Nanobody substitutions against a fungal nucleic acid-binding protein

The target was a nucleic acid-binding protein from Agaricomycotina. Its site combined a helical stretch, a strand near the C-terminus and neighbouring loops.

Target sequence: MFSSARHAFARAPRRAFSTTSTRAYDVSKLILIGRLGKDPEVRTTKSDKEYASYTVATTNYPPPPPNPDGSRQEAGTTWHNIICFNPNQTNYLRTLQKGAQVYVEANFELRDPDPSADPSSAQAQRQIFLRHETIRVIRQAPSHSETQE

Starting nanobody: EVQLLESGGGEVQPGGSLRLSCAASGFTISTSVTSWYRQAPGKQREWVSTIFSNGRTKYAESVKGRFTISRDNAKNTLYLQMSSLRAEDTAVYYCAKPQTELTPFTNLEDSFYWGQGTLVTVKP

Modelled complex:
Amino acid sequence: MFSSARHAFARAPRRAFSTTSTRAYDVSKLILIGRLGKDPEVRTTKSDKEYASYTVATTNYPPPPPNPDGSRQEAGTTWHNIICFNPNQTNYLRTLQKGAQVYVEANFELRDPDPSADPSSAQAQRQIFLRHETIRVIRQAPSHSETQE
Amino acid sequence: EVQLLESGGGEVQPGGSLRLSCAASGFTISTSVTSWYRQAPGKQREWVSTIFSNGRTKYAESVKGRFTISRDNAKNTLYLQMSSLRAEDTAVYYCAKPQTELTPFTNLEDSFYWGQGTLVTVKP
Repeated sequence: MFSSARHAFARAPRRAFSTTSTRAYDVSKLILIGRLGKDPEVRTTKSDKEYASYTVATTNYPPPPPNPDGSRQEAGTTWHNIICFNPNQTNYLRTLQKGAQVYVEANFELRDPDPSADPSSAQAQRQIFLRHETIRVIRQAPSHSETQE
Repeated sequence: EVQLLESGGGEVQPGGSLRLSCAASGFTISTSVTSWYRQAPGKQREWVSTIFSNGRTKYAESVKGRFTISRDNAKNTLYLQMSSLRAEDTAVYYCAKPQTELTPFTNLEDSFYWGQGTLVTVKP
């Protein structure tokens, strides 16, 4: 009669999460679909570790209101700077180029401003730091781009 | 199924030249991104060169001016022309095609389709 009772009652806590996964995850993540603003740059630290940086351009939404004469204004662009410290993923990032459309997940952190920064400067505000986690190429860069081929 | 098959490795004297080939199947090389990597004994696999789908090329600084990546679309084959070879170029050379996705859990082996490798030995 209770063949499903063995299944429904596997003795797992309803919230196994709460007892065994205390280190599972807080999540602070930015998700992007956009285009690479330039080829990812790979650089070497003083300790000979490679890291990569890249930019993803996204078009702001909604578009701004029309000009007073009724003409449309161009939507702004947000440039997201992303850093990758994982050497395995740095090697993959070398295979991407400006103009590719990508899906990206990045860890999002706010960093405290430099306490010595001029209070009226941009450096006095909290800084956005994006650390690469996942990338998927949606479309390669156009092969017939009119740019510097 | 994506397959990559390298050939053209061998022994060469310093200053010599070799041309490596990588026959590709299961995808079209002219519309893909493909790369060469190398691995010296006891070292991590390192990037050598990439040819992008639009034909642009990039090189590691250590090989720039000495190595040339190219492809023959009719033969679906990637090449690496190596010249002015040095002892530090001794390695197993791999051709590679990147996977379409990279996650935080993806290691280097799973980030690419790899060939079997071809050994290049530059003798003193």

Every structure and outcome here came from computation, so the effects are plausible predictions that have not been checked by experiment. Numbering is sequential along each chain rather than by an antibody scheme, and "the parent" means the best design at that point.

At the start, the nanobody's Val33 (CDR1) and Phe52 (CDR2) rested against target Thr95 in the helix, its Arg56 and Lys58 (CDR2) formed salt bridges with target Asp39, and CDR3 spanned the helix and strand.

The first mutant, T100N in CDR3, was predicted to be tolerated, with no real change. Threonine and asparagine made the same backbone-to-backbone hydrogen bond with target Val137, which probably explains why the side chain mattered little. The parent was kept.

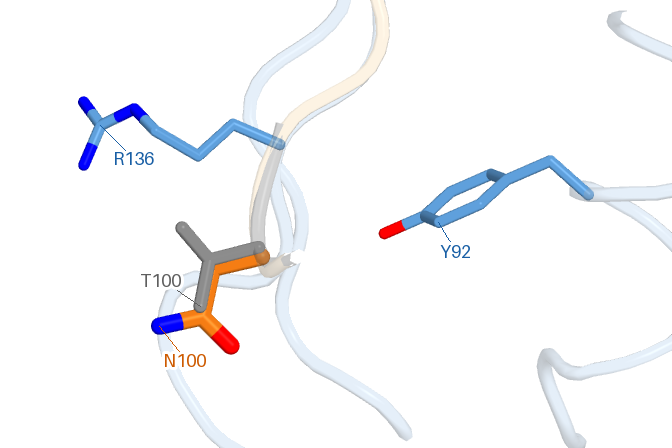
T100N near target Tyr92 and Arg136, with the old side chain gray, the new one orange and target residues blue. These views use one predicted model apiece and draw its polar contacts as dashes; the text counts only contacts that most of the models share.

With L102W and T103G together in CDR3, predicted affinity decreased sharply. The parent's Leu102 had nestled against target Gln89, Tyr92 and Ile135 and paired its backbone with Ile135, while the backbone of its Thr103 bonded to Gln89. The mutant could not be placed reliably and was dropped, with neither substitution singled out.

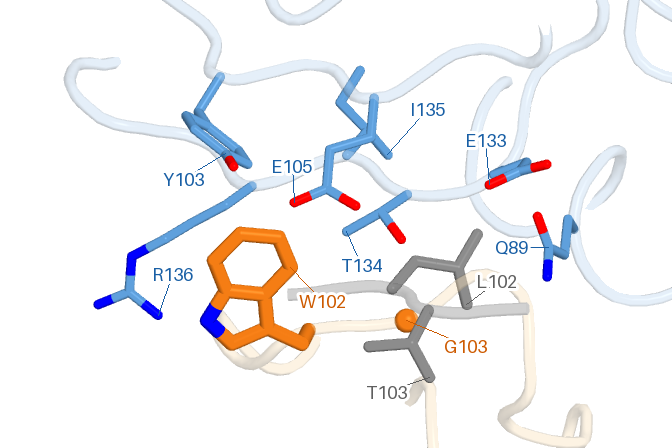
L102W and T103G laid onto the parent's pose, near target Gln89, Glu133 and Ile135.

L102W alone was also strongly disfavored by the calculation, again without a dependable binding mode. In this version of the loop, the large indole may not have fitted where leucine sat between helix and strand. Leucine stayed.

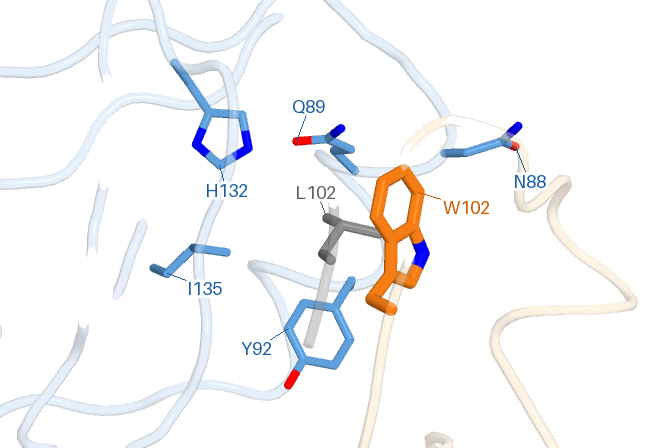
L102W with target Gln89, Tyr92 and Ile135.

The CDR3 combination F105T, N107D and L108G was predicted to be advantageous. Binder Phe105 had lacked a steady partner, whereas threonine lay against target Glu133 and Thr134. Binder position 107 only grazed target Asn88 before and after, and Gly108 gave up leucine's packing on that residue. Elsewhere, binder Pro104 gained a backbone hydrogen bond to target Gln89 and binder Phe112 met target Asn91, although some contacts went, including the backbone bond to target Val137. Removing two bulky side chains may have let the loop settle differently, but no substitution was isolated. All three entered the parent.

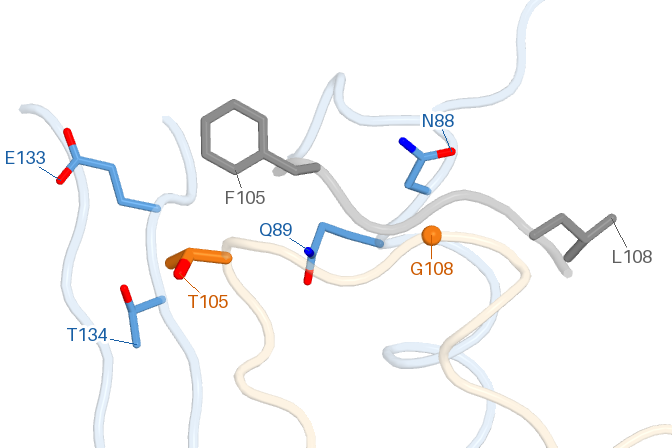
F105T and L108G near target Asn88, Glu133 and Thr134, with the old binder laid onto the new pose.

Pairing V33L in CDR1 with E109D in CDR3 was predicted to be very damaging. Binder Val33 had contacted target Thr95, while binder Glu109 only brushed target Asn88. That made position 33 the likelier cause, but there was no trustworthy complex to inspect. Neither was kept.

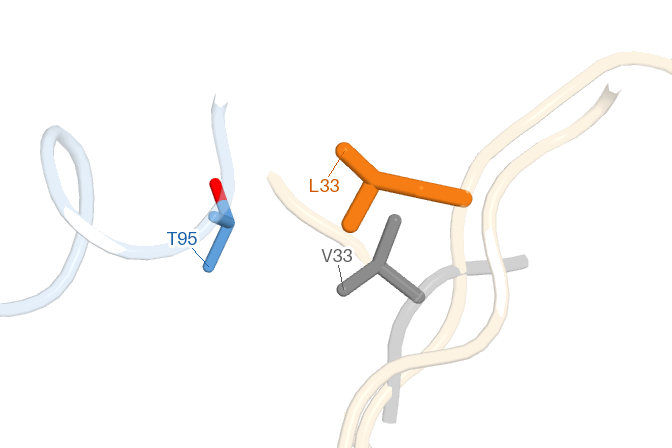
V33L beside target Thr95.

V33Y, F52M and P104A, one in each CDR, brought a large decrease in predicted affinity. In the parent, Val33 and Phe52 both leaned on target Thr95, Phe52 also covered target Gln97, and the Pro104 backbone bonded to target Gln89. Reshaping two partners of Thr95 could have spoiled the fit, though the mutant's placement was too uncertain to tell. The parent stood.

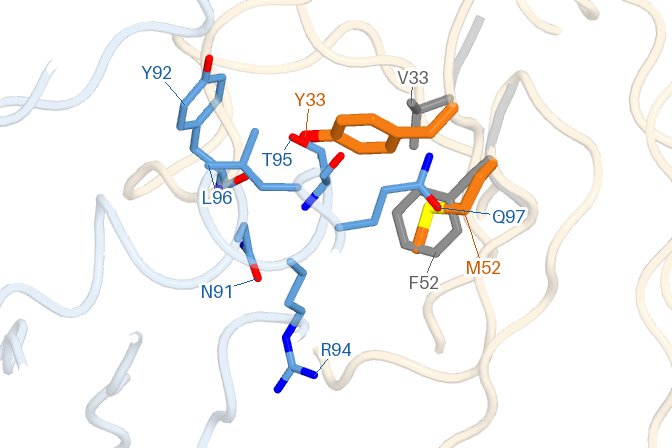
V33Y and F52M laid onto the parent's pose, around target Thr95, Leu96 and Gln97.

Next came T103G by itself, and predicted affinity increased. Threonine had by now only skimmed target Gln89, whereas the glycine backbone hydrogen-bonded to target Tyr92. The backbone of binder Glu101 also reached Tyr92, binder Leu102 paired with the backbone of target Val137, and binder Asn54 met target His144. Binder Pro104 lost its hydrogen bond to Gln89. Glycine's flexibility plausibly let the main chain approach helix and strand together, and this mutant became the parent.

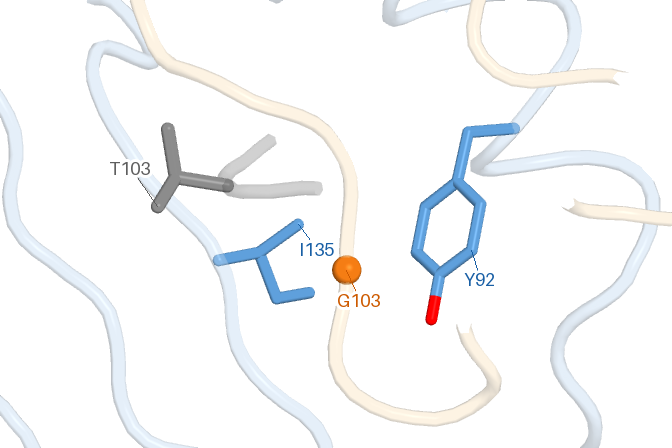
T103G near target Tyr92 and Ile135, with the old binder laid onto the new pose.

The calculation disfavored P104K with E109S, both in CDR3. The proline ring had sat against target Gln89 and Tyr92, but lysine made only glancing contact with target Val137, and serine lost glutamate's faint touch on target Asn88. The nanobody shifted, losing hydrogen bonds to target Gln97 and Tyr92. Both substitutions were discarded.

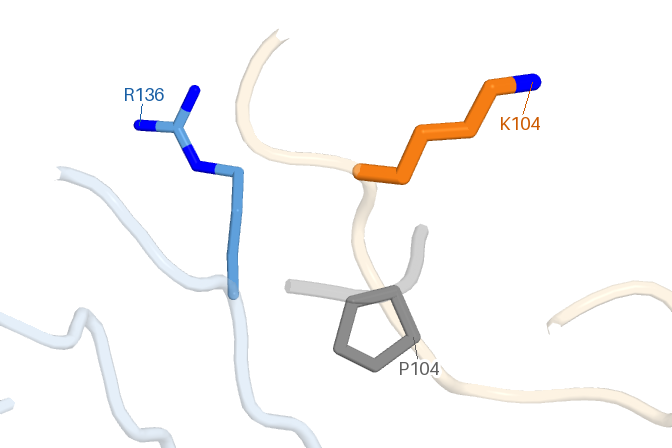
P104K near target Arg136, with the old binder laid onto the new pose.

P104M alone lowered predicted affinity too. Methionine scarcely reached target Gln89 and Arg136, and the bond from binder Glu101 to target Tyr92 disappeared again. Since both a charged and a hydrophobic replacement lost that bond, proline probably shaped the loop as well as supplying compact packing. It was retained.

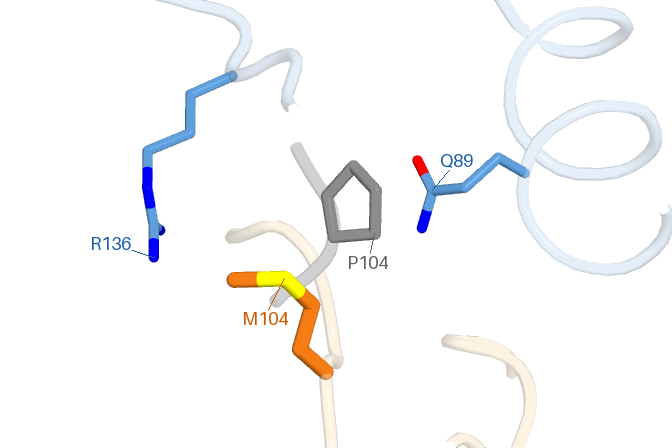
P104M near target Gln89 and Arg136, with the old binder laid onto the new pose.

V33L on its own was predicted to be severely damaging, and no convincing complex emerged. It was thus sufficient for a large loss without E109D. The space against target Thr95 seemed to suit short, branched valine, consistent with the earlier mutants carrying leucine or tyrosine there. Valine remained.

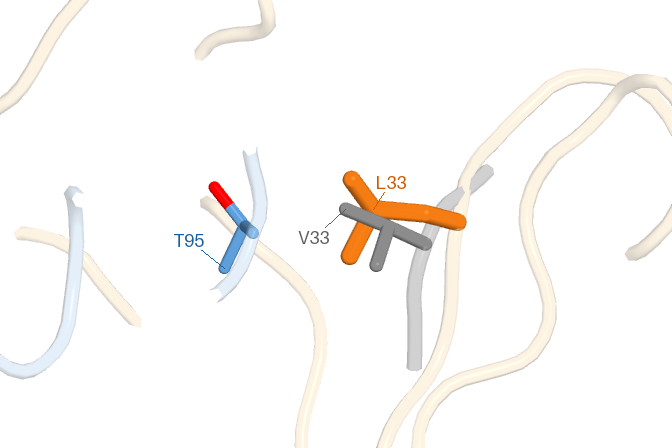
V33L and target Thr95.

A mutant carrying R56T in CDR2 and G103L and T106D in CDR3 was disfavored by the calculation. Binder Arg56 had engaged target Asp39, Gln97 and His144, and threonine kept only the Gln97 hydrogen bond. The backbones of binder Leu103 and Asp106 bonded to target Gln89, while glycine's bond to target Tyr92 vanished and the nanobody moved. The new contacts apparently did not repay the lost salt bridge and altered loop, so the parent was unchanged.

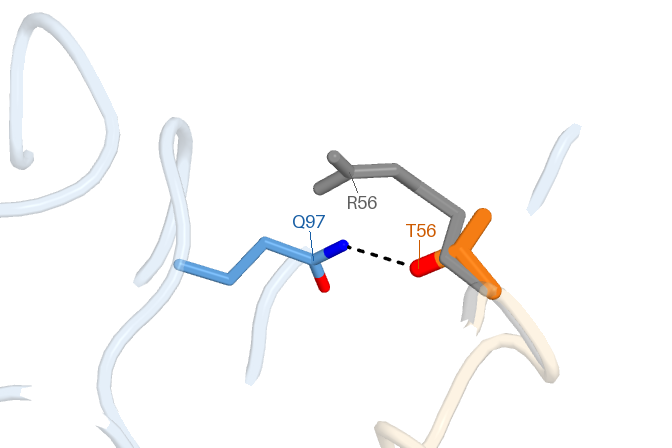
R56T near target Gln97, with the old binder laid onto the new pose.

For F52V and R56K in CDR2 plus G103N in CDR3, predicted affinity fell steeply. Valine offered less surface than phenylalanine for target Thr95 and Gln97, lysine kept arginine's charge without its forked hydrogen-bonding group, and asparagine allowed less backbone freedom than glycine. Any of these might have mattered, but no reliable geometry was available to separate them. None was carried forward.

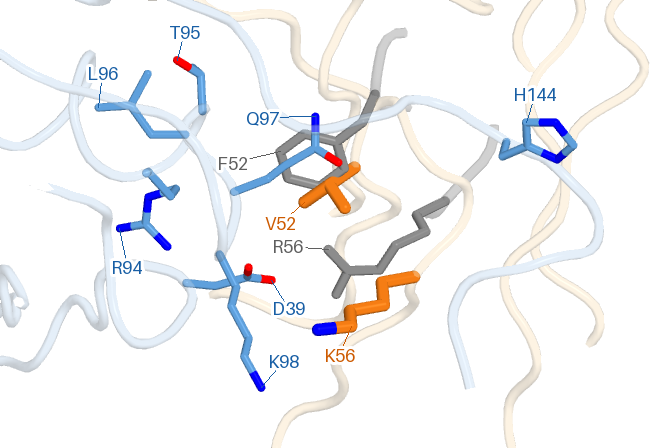
F52V and R56K among target Asp39, Thr95, Gln97 and His144.

The single CDR3 substitution G108Q was predicted to be damaging. Glycine's backbone had bonded to target Asn88, whereas glutamine lay against target Asn91 and hydrogen-bonded to it. The nanobody repositioned, gaining several hydrogen bonds but losing those from its Arg56 to target Gln97 and its Leu102 to target Val137. An attractive local contact may have drawn the rest of the interface out of place. Glycine stayed.

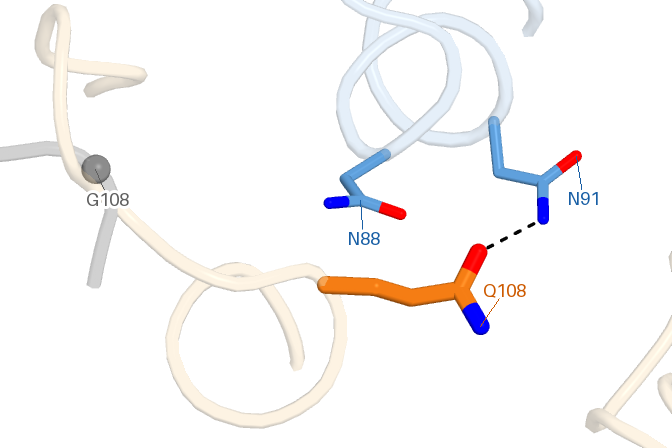
G108Q near target Asn88 and Asn91, with the old binder laid onto the new pose.

Combining R56N in CDR2 with L102F and D110R in CDR3 decreased predicted affinity. Neutral asparagine bonded to target His144 but lost the links to target Asp39 and Gln97. Phenylalanine merely grazed target Arg136, without leucine's backbone pairing to target Val137, and binder Arg110 lost aspartate's marginal contact with target Asn88. The bond from binder Gly103 to target Tyr92 also went. The cost could have come from either loop, and the mutant was set aside.

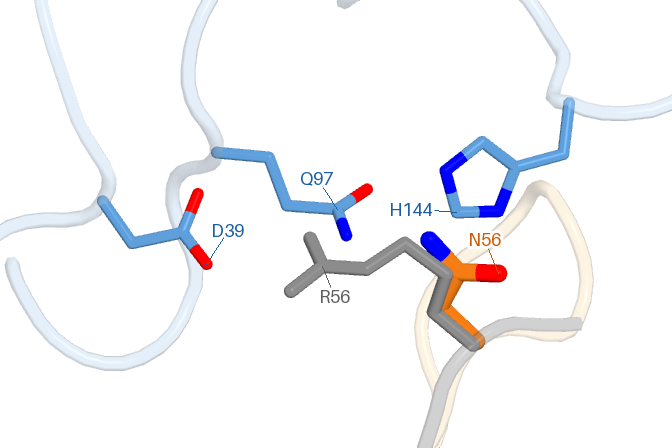
R56N with target Asp39, Gln97 and His144.

T100N and L102W together in CDR3 were favored by the calculation, and both were kept. Binder position 100 remained only lightly in touch with target Tyr92. Tryptophan preserved the backbone pairing with target Val137 and added packing against Val137 and Gln140. The contacts pointed to tryptophan, although it was not tested alone in this parent. It had been strongly disfavored in the starting loop, where position 102 paired with target Ile135, so the move along the strand may have given the indole room.

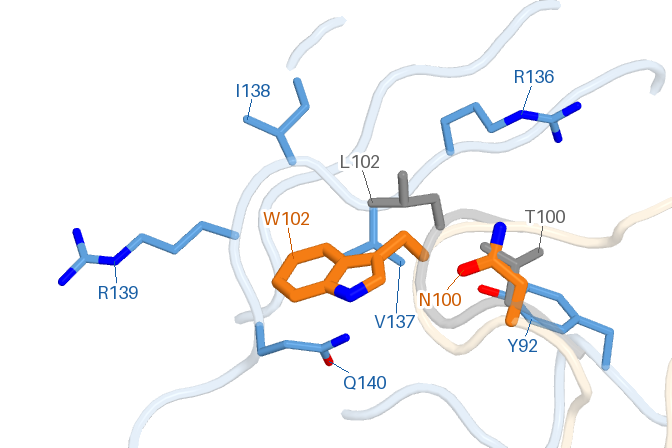
T100N and L102W with target Tyr92, Val137 and Gln140.

That mutant was the best overall, carrying T100N, L102W, T103G, F105T, N107D and L108G. Its predicted affinity was far above that of the start, though the modelled interface was only moderately certain.

Final nanobody: EVQLLESGGGEVQPGGSLRLSCAASGFTISTSVTSWYRQAPGKQREWVSTIFSNGRTKYAESVKGRFTISRDNAKNTLYLQMSSLRAEDTAVYYCAKPQNEWGPTTDGEDSFYWGQGTLVTVKP

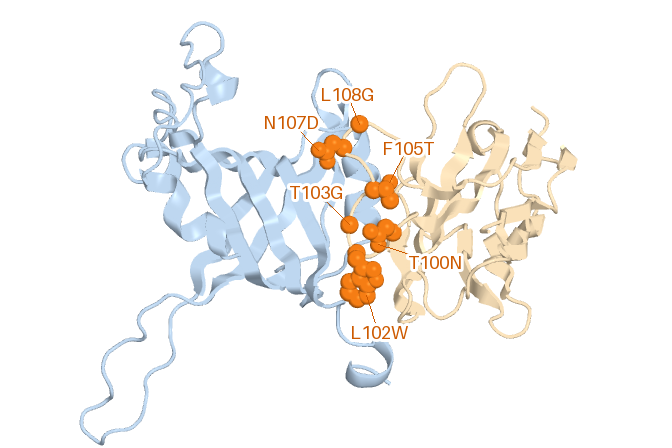
The final complex, with the target pale blue, the binder pale orange and side chains that differ from the start as orange spheres.

Overall, the predictions favored a binder that covered the target helix around Tyr92 and Thr95 with a small Val33 and aromatic Phe52 and Phe112, flanked by framework Tyr37 and Trp47. They favored keeping positive Arg56 beside target Asp39, where binder Lys58 also formed a salt bridge, although positions 52 and 56 were changed only in combinations and 58 never was. In CDR3 they favored glycine at 103 and 108 for backbone bonds to the helix, proline at 104 for compact packing, and tryptophan at 102 once the loop lay against target Val137. They argued against larger residues at 33, long flexible ones at 104, glutamine at 108, and tryptophan at 102 in the unmodified loop.